# An antibody Fv against a clostridial DUF2577 protein

The Fv covered a surface of strands, loops and a short helical stretch on a DUF2577 domain-containing protein from Clostridia, where hydrophobic side chains lay among charged and polar ones. All structures and binding outcomes described here were computed, and none came from an assay.

Target sequence: MKDPYVEFINLMKDRGADKNPPSIQIGQMVSANILKIGELQLTSDDFYVADYLKENYKRNLEVDGSTREYITKDGLKAGDTVAVLATEDRQTFIVLCKVDKP

Starting Fv: VH: QVQLVQSGAEVKKPGASVKVSCKASGYSLAGANTHWVRQAPGQGLEWMGETYPLDDEATYNEKFKGKATMTRDTSTSTAYMELSSLRSEDTAVYYCTIAIAGHWPLQYWGQGTLVTVSS VL: DIVMTQTPLSLSVTPGQPASISCRSSQSPSDYFGIVRREWYLQKPGQSPKLLIYKISNRFSGVPDRFSGSGSGTGFTLKISRVEAEDVGVYYCFQSVGLLRTFGGGTKLEIK

Predicted complex (target, then binder):
Amino acid sequence: MKDPYVEFINLMKDRGADKNPPSIQIGQMVSANILKIGELQLTSDDFYVADYLKENYKRNLEVDGSTREYITKDGLKAGDTVAVLATEDRQTFIVLCKVDKP
Amino acid sequence: QVQLVQSGAEVKKPGASVKVSCKASGYSLAGANTHWVRQAPGQGLEWMGETYPLDDEATYNEKFKGKATMTRDTSTSTAYMELSSLRSEDTAVYYCTIAIAGHWPLQYWGQGTLVTVSS
Amino acid sequence: DIVMTQTPLSLSVTPGQPASISCRSSQSPSDYFGIVRREWYLQKPGQSPKLLIYKISNRFSGVPDRFSGSGSGTGFTLKISRVEAEDVGVYYCFQSVGLLRTFGGGTKLEIK
Repeated sequence: MKDPYVEFINLMKDRGADKNPPSIQIGQMVSANILKIGELQLTSDDFYVADYLKENYKRNLEVDGSTREYITKDGLKAGDTVAVLATEDRQTFIVLCKVDKP
Repeated sequence: QVQLVQSGAEVKKPGASVKVSCKASGYSLAGANTHWVRQAPGQGLEWMGETYPLDDEATYNEKFKGKATMTRDTSTSTAYMELSSLRSEDTAVYYCTIAIAGHWPLQYWGQGTLVTVSS
Repeated sequence: DIVMTQTPLSLSVTPGQPASISCRSSQSPSDYFGIVRREWYLQKPGQSPKLLIYKISNRFSGVPDRFSGSGSGTGFTLKISRVEAEDVGVYYCFQSVGLLRTFGGGTKLEIK
């Protein structure tokens, strides 16, 4: 007999209890579509970027009671250093932000 | 040119353990997922588990948890798979194979290592 | 709980004729981002498996164009437009969903 509560508990155990979660990695953009983390090279099939890091990202901003649309003109480019996190299965990577030295 | 060369065939008695090695040349294991695949005589392929390019973690098929231990040494470019408490049912060819991240497929395969467990 | 059903179990084909092998899974092939992880492998007699098709329809380097892949939903198919003697072996489908990786049961292709 399948107990839904038991199935849920087993799922939770499988997802996290038996191994360390992925950690933040530092990577460098080789191009807008190629990311390198140490010896690991990732293409656009392997990673996603936070939407605000994309060229032509649109935001609405309220200024003095008026809503205005502005567009981010800069995207990720070669030489950018980024913070990256893998998904739980370590197959997909998410670029979270650019990082710079102060 | 990427190549995976596995250790030679093993004959073991029930209850023993075996450690199969897989040496990669032409590519770094720090840039690839290393997988292990079993093929029992006359049977199909079974995925056993994998290790990762960026950490020392492994994920196992539930069938092989507690039976198999997968490790790697990136400094020697060698992956290892150890089987414990061997039984006759563990007689099979064991393959190492790598997936270069960014493509996910099992692109390069070792020649296979036959492990025979007999009394 | 993923079940991979591969059909047929065996196939005997006259040289020059087409062949078709199908695989069906109990779970969708894509992750949340829509990435599809389905492949075809061939194991020739006495050899290690080798990759033929990845991401459903992409031929791996060096694979002849008589091999093609297609699929949608829970099903995907390998087709060989004209079978040759060197195509003999066992064909396996493969799927990755999250932490689960599963081979199909295999299809033995023989020449008649």

Numbering runs sequentially along each chain rather than by an antibody scheme, and residues without a heavy-chain or light-chain label are the target's. Initially, heavy-chain L54 in CDR-H2 rested against Q25, I37, L40 and F93, while heavy-chain D55 formed a salt bridge with R90. CDR-H1 met E39, CDR-H3 reached D46, and CDR-L1 covered Y48. Each mutant was built on, and compared with, the best design so far, called the template.

## Mutant 1

Introducing heavy-chain D55V and light-chain F33M+I35W greatly decreased predicted affinity. No reliable complex emerged. The original residues had supplied the R90 salt bridge and packing against Y48, so disruption at either site could have been responsible.

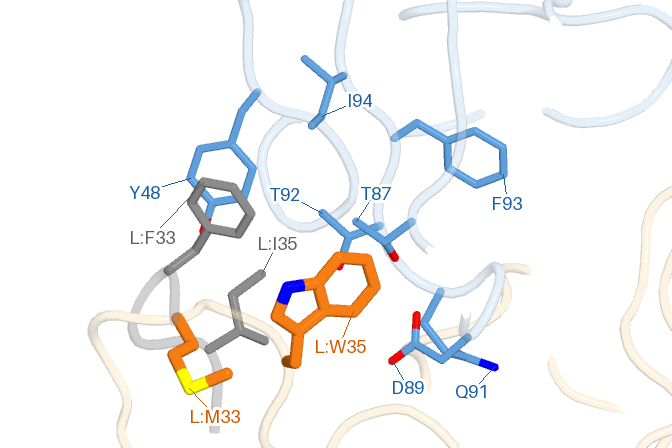
Light-chain F33M+I35W is overlaid on the template's pose near target Y48 and T92, with old side chains gray, new ones orange and target residues blue. Only one of the repeated predictions is pictured each time, with dashes for its possible hydrogen bonds; the description keeps to bonds found in a majority of the models.

## Mutant 2

Predicted binding improved with heavy-chain A30G and light-chain P29L. The alanine had pressed against E39, whereas glycine only grazed E39 and L40. Light-chain position 29 made no lasting contact either way. The Fv shifted, bringing heavy-chain S28 against E39 and heavy-chain W104 against Q91 while giving up some light-chain packing. Removing a methyl group or a proline may have let the loops resettle. This mutant became the template.

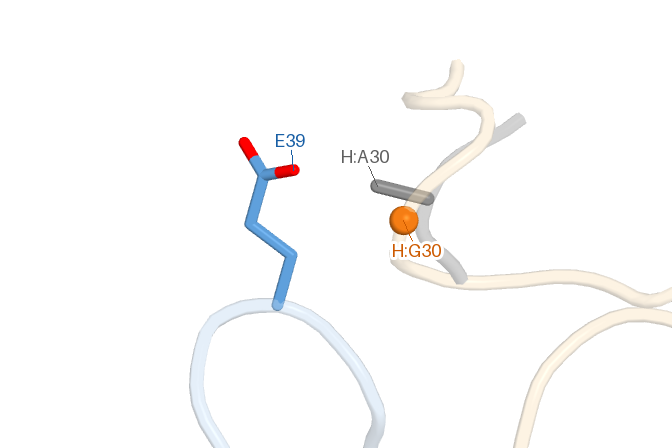
Heavy-chain A30G is shown beside target E39.

## Mutant 3

For the Fv carrying heavy-chain G30S+T34N+Y52F, modelled association was disfavored relative to the template. Serine leaned on E39, phenylalanine kept the tyrosine's contact with R90, and asparagine stayed outside the interface. Heavy-chain S28 lost its E39 packing and heavy-chain T59 its hydrogen bond to K19, suggesting a poorer overall fit.

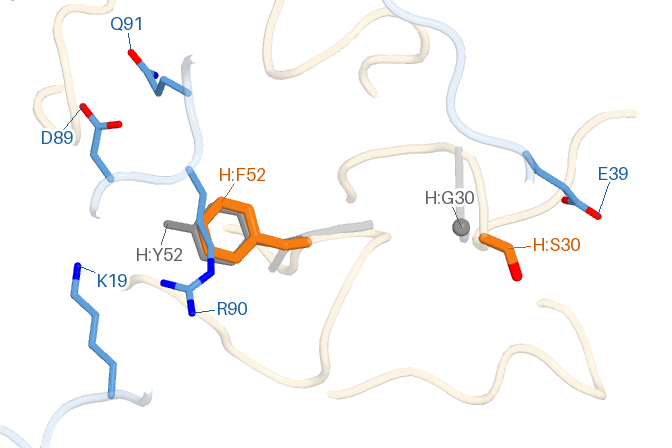
Heavy-chain G30S+Y52F is shown with target E39 and R90.

## Mutant 4

With heavy-chain G30D and light-chain K55L+G98N, the Fv's predicted hold was far weaker. Its placement became uncertain. Leucine could not replace the lysine's salt bridge to D45, and aspartate may have repelled E39. Asparagine added bulk where glycine had skimmed D89 and Q91.

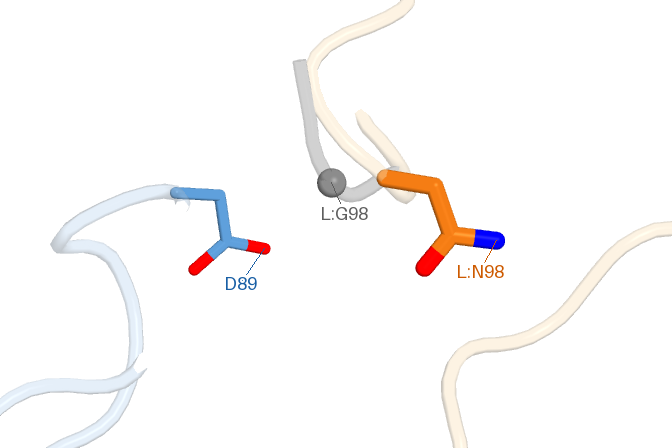
Light-chain G98N is overlaid on the template's pose beside target D89.

## Mutant 5

Introducing heavy-chain A101P and light-chain R38L decreased computed affinity. Alanine had sat against L40 and Q41, but proline only brushed that strand, and heavy-chain W104 lost its Q91 packing. Light-chain position 38 had no steady contact, though it may have acted indirectly.

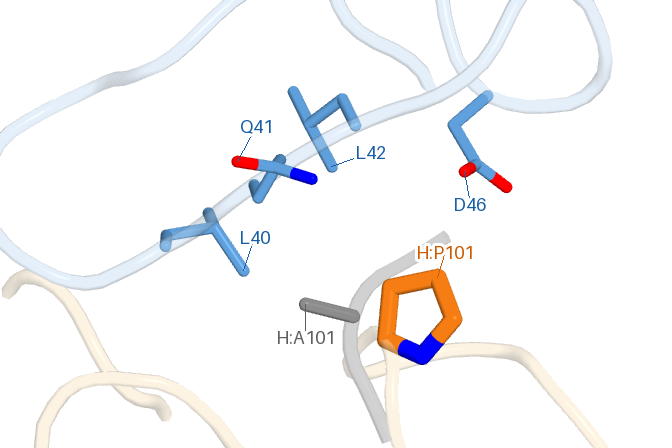
Heavy-chain A101P is shown with target L40, Q41, L42 and D46.

## Mutant 6

Predicted binding was severely impaired in the heavy-chain S28P+G30S+Y52N mutant. No dependable pose was found. Proline lacked the serine hydroxyl suited to hydrogen bonding with E39, and asparagine lacked the tyrosine's broad surface for R90. Either loss may have mattered.

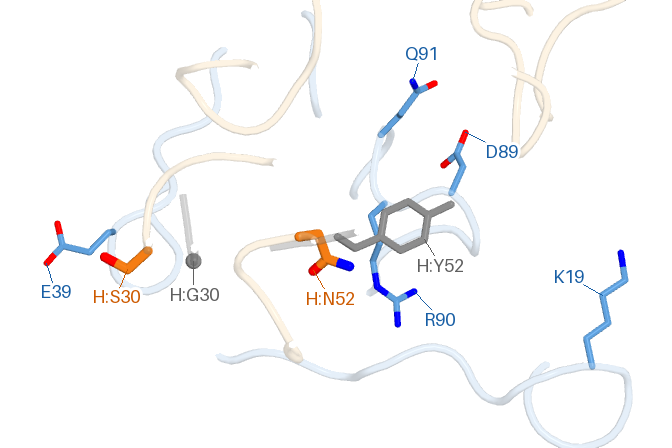
Heavy-chain G30S+Y52N is shown with target E39 and R90.

## Mutant 7

With heavy-chain S28K+L54A and light-chain I35L, modelled association was strongly disfavored. The Fv could not be placed reliably. Alanine was probably too short for the patch around I37, L40 and F93, although the serine bonded to E39 was also gone. The replaced isoleucine had only grazed Y48.

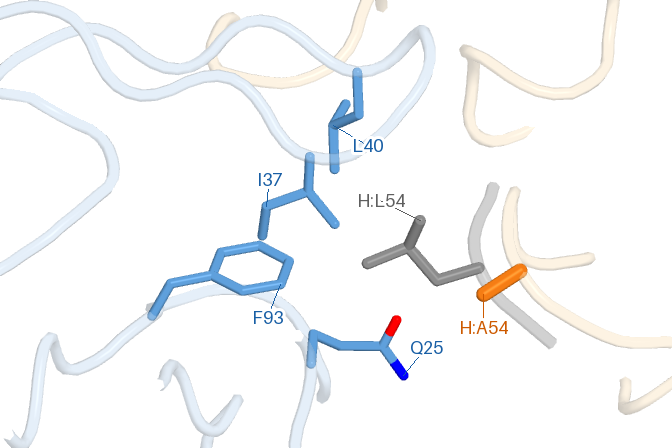
Heavy-chain L54A is overlaid on the template's pose among target Q25, I37, L40 and F93.

## Mutant 8

With heavy-chain G30S and light-chain L29P+R38L, the predicted hold was weaker. Serine again settled against E39, while heavy-chain S28 and W104 lost packing on E39 and Q91, respectively. Neither mutated light-chain position steadily touched the target, and new contacts elsewhere with D89 and Q91 apparently did not compensate.

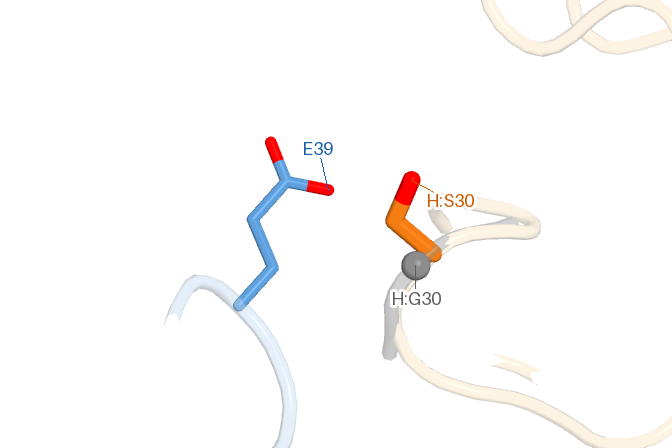
Heavy-chain G30S is shown beside target E39.

## Mutant 9

Introducing heavy-chain E50D and light-chain L99R lowered predicted affinity. Leucine had lain against D89, which arginine scarcely touched despite its complementary charge. The shortened acid lost a glancing contact with Q91. Heavy-chain L54 also slipped off Q25 and F93, a plausible cost.

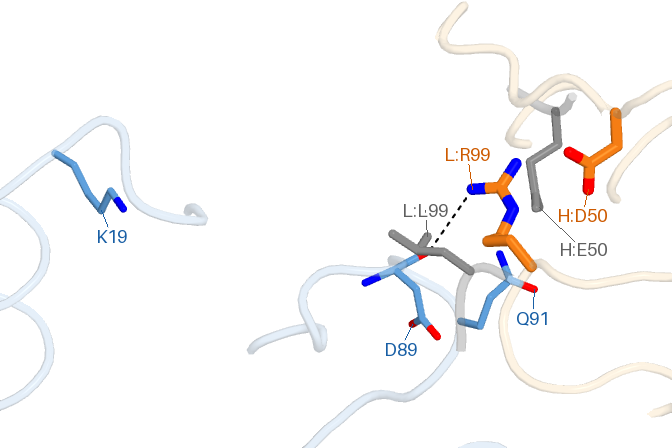
Heavy-chain E50D and light-chain L99R are shown with target D89 and Q91.

## Mutant 10

Computed binding was greatly impaired by heavy-chain L54Y+D55Y+E57A. No convincing complex formed. The template's leucine had fitted the hydrophobic patch, while its acids had engaged R90, K19 and N20. The mutations removed both charges and may have crowded the patch.

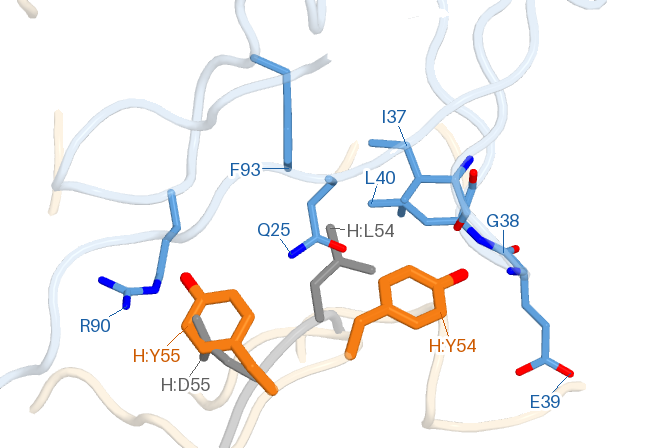
Heavy-chain L54Y+D55Y is overlaid on the template's pose near target L40, R90 and F93.

## Mutant 11

For the Fv carrying heavy-chain G30D+L54Y, predicted association was strongly disfavored. The pose was unresolved even with the CDR-H2 acids intact. Tyrosine may have been too large for the leucine's site, or aspartate poorly tolerated beside E39.

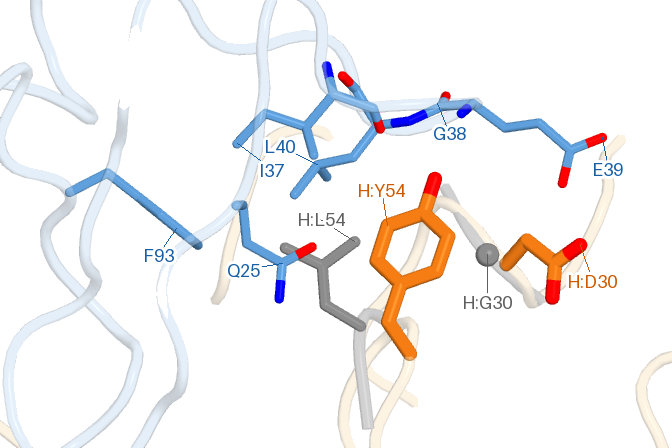
Heavy-chain G30D+L54Y is overlaid on the template's pose near target I37, E39, L40 and F93.

## Mutant 12

With heavy-chain P53A+I100R and light-chain Y32E, the predicted hold was stronger. Alanine kept the proline's L40 contact. Arginine hydrogen-bonded to the Q41 backbone and glutamate grazed T87, where their predecessors had made no steady contact. Heavy-chain Y52, L54 and H103 gained contacts with D89, R90 and D46, respectively, so the benefit may have been distributed. This mutant became the template.

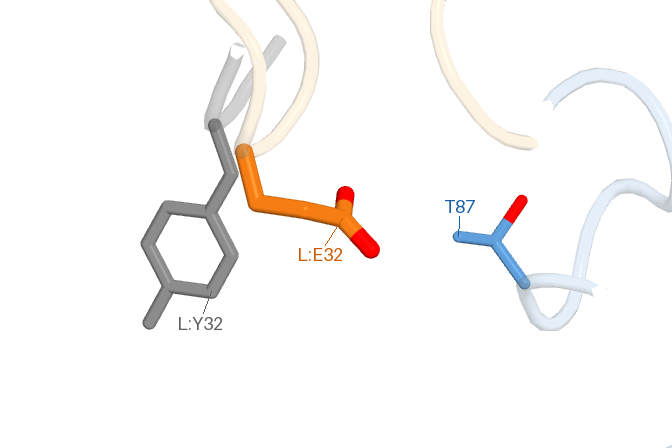
Light-chain Y32E is shown beside target T87.

## Mutant 13

Introducing heavy-chain D55Y+E57V+H103Q sharply decreased predicted affinity. Tyrosine lay against P22, A86 and R90 but forfeited the salt bridge. Valine lost the hydrogen bond to N20, and glutamine lost those to D46, Q91 and T92. Added packing apparently could not replace this polar network.

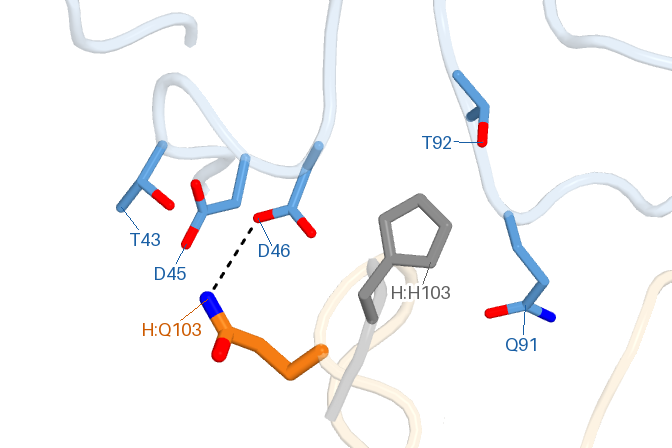
Heavy-chain H103Q is shown with target T43, D46, Q91 and T92.

## Mutant 14

Modelled binding was badly impaired in the heavy-chain G30S+A53P+A101P mutant. All three positions stayed near L40, though heavy-chain P53 touched it only lightly. Such small local changes hardly explained the drop. Losses elsewhere may have, including the bond from heavy-chain R100 to Q41 and some CDR-H2 packing on D89 and R90.

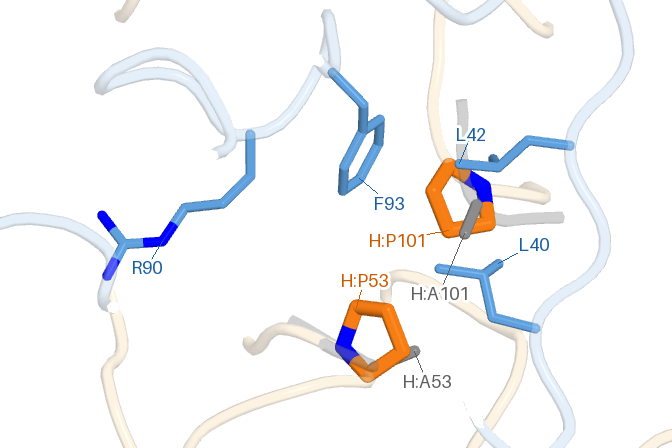
Heavy-chain A53P+A101P is shown with target L40, L42 and R90.

## Mutant 15

With heavy-chain D55Y and light-chain D31E+R37Y, computed association was heavily disfavored. Heavy-chain Y55 again traded the R90 salt bridge for packing, and light-chain Y37 lost the arginine's hydrogen bond to Q91. These losses probably outweighed any relief from moving the light-chain acid away from D89.

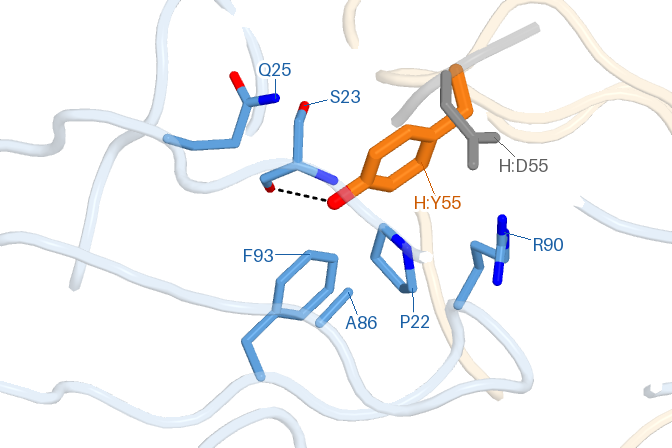
Heavy-chain D55Y is shown near target P22, A86 and R90, with the template overlaid on the new pose.

## Mutant 16

In the heavy-chain G31N+Y52F+R100I mutant, the predicted hold was far weaker. The mutations added bulk near E39 and L40, removed a hydroxyl from the ring against D89 and R90, and eliminated the arginine bonded to Q41. Without a trustworthy pose, the cause remained unclear.

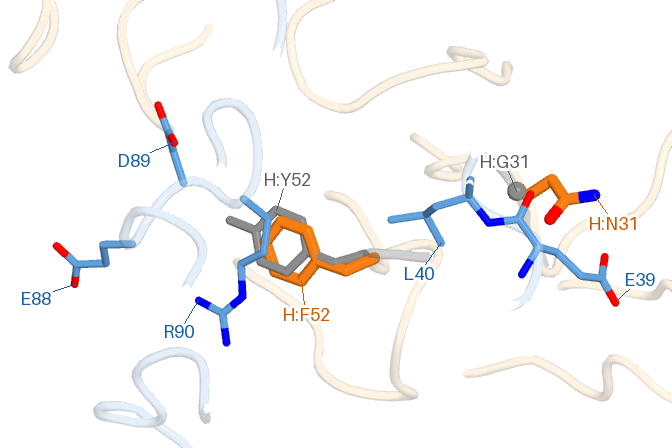
Heavy-chain G31N+Y52F is overlaid on the template's pose near target E39, L40, D89 and R90.

## Mutant 17

Introducing heavy-chain R100I+A101P and light-chain D31N increased predicted affinity. Isoleucine gave up the Q41 bond, and proline rested on L42 where alanine had met L40. Heavy-chain G102 and W104 took over hydrogen bonds to D46 and the Q91 backbone from heavy-chain H103. Asparagine, grazing T92, removed a negative charge near D89. Reduced repulsion, the rearranged CDR-H3 contacts or both may have helped, and all three mutations were kept.

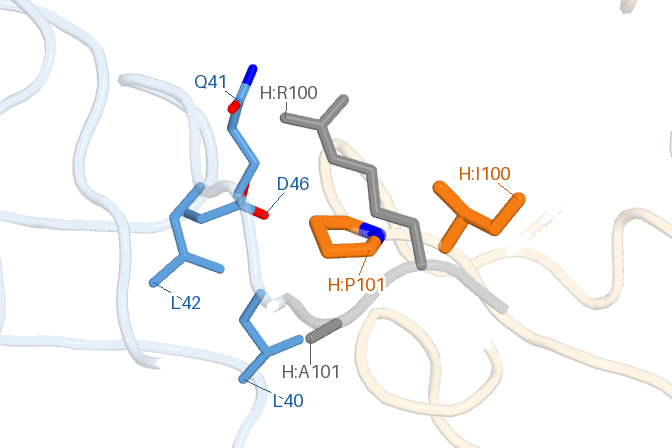
Heavy-chain R100I+A101P is shown near target L40, Q41 and L42, with the template overlaid on the new pose.

## What the target wants from a binder

Mutant 17 was the best design overall, with predicted binding far better than at the start. It carried heavy-chain A30G+P53A+A101P and light-chain P29L+D31N+Y32E.

Final Fv: VH: QVQLVQSGAEVKKPGASVKVSCKASGYSLGGANTHWVRQAPGQGLEWMGETYALDDEATYNEKFKGKATMTRDTSTSTAYMELSSLRSEDTAVYYCTIAIPGHWPLQYWGQGTLVTVSS VL: DIVMTQTPLSLSVTPGQPASISCRSSQSLSNEFGIVRREWYLQKPGQSPKLLIYKISNRFSGVPDRFSGSGSGTGFTLKISRVEAEDVGVYYCFQSVGLLRTFGGGTKLEIK

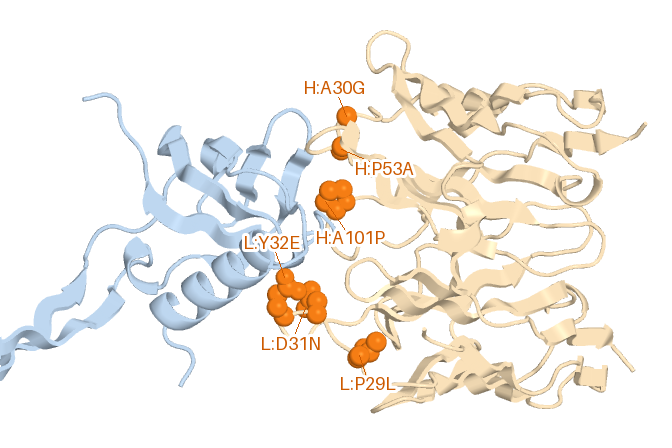
The whole final complex is shown with the target pale blue, the Fv pale orange and side chains that differ from the start as orange spheres.

The predictions favored a CDR-H2 anchor, with heavy-chain L54 as a medium-sized aliphatic residue on I37, L40 and F93, heavy-chain D55 as an acid for R90, and heavy-chain Y52 as a ring against D89 and R90. Heavy-chain G102, H103 and W104 supplied hydrogen bonds to D45, D46 and Q91. Aromatic light-chain F33 covered Y48 and I94, light-chain R37 bonded to Q91, and aliphatic light-chain L99 lay against E88 and D89.

Near E39 and D89, the predictions favored small or neutral residues: heavy-chain S28 and G30, and light-chain N31. Heavy-chain P101 depended on context, appearing in both weaker and stronger mutants. Because mutations always came in groups, each preference remained an inference. The changes to avoid, on these predictions, were resizing heavy-chain L54, replacing heavy-chain Y52, enlarging heavy-chain G30 and surrendering the salt bridge to R90.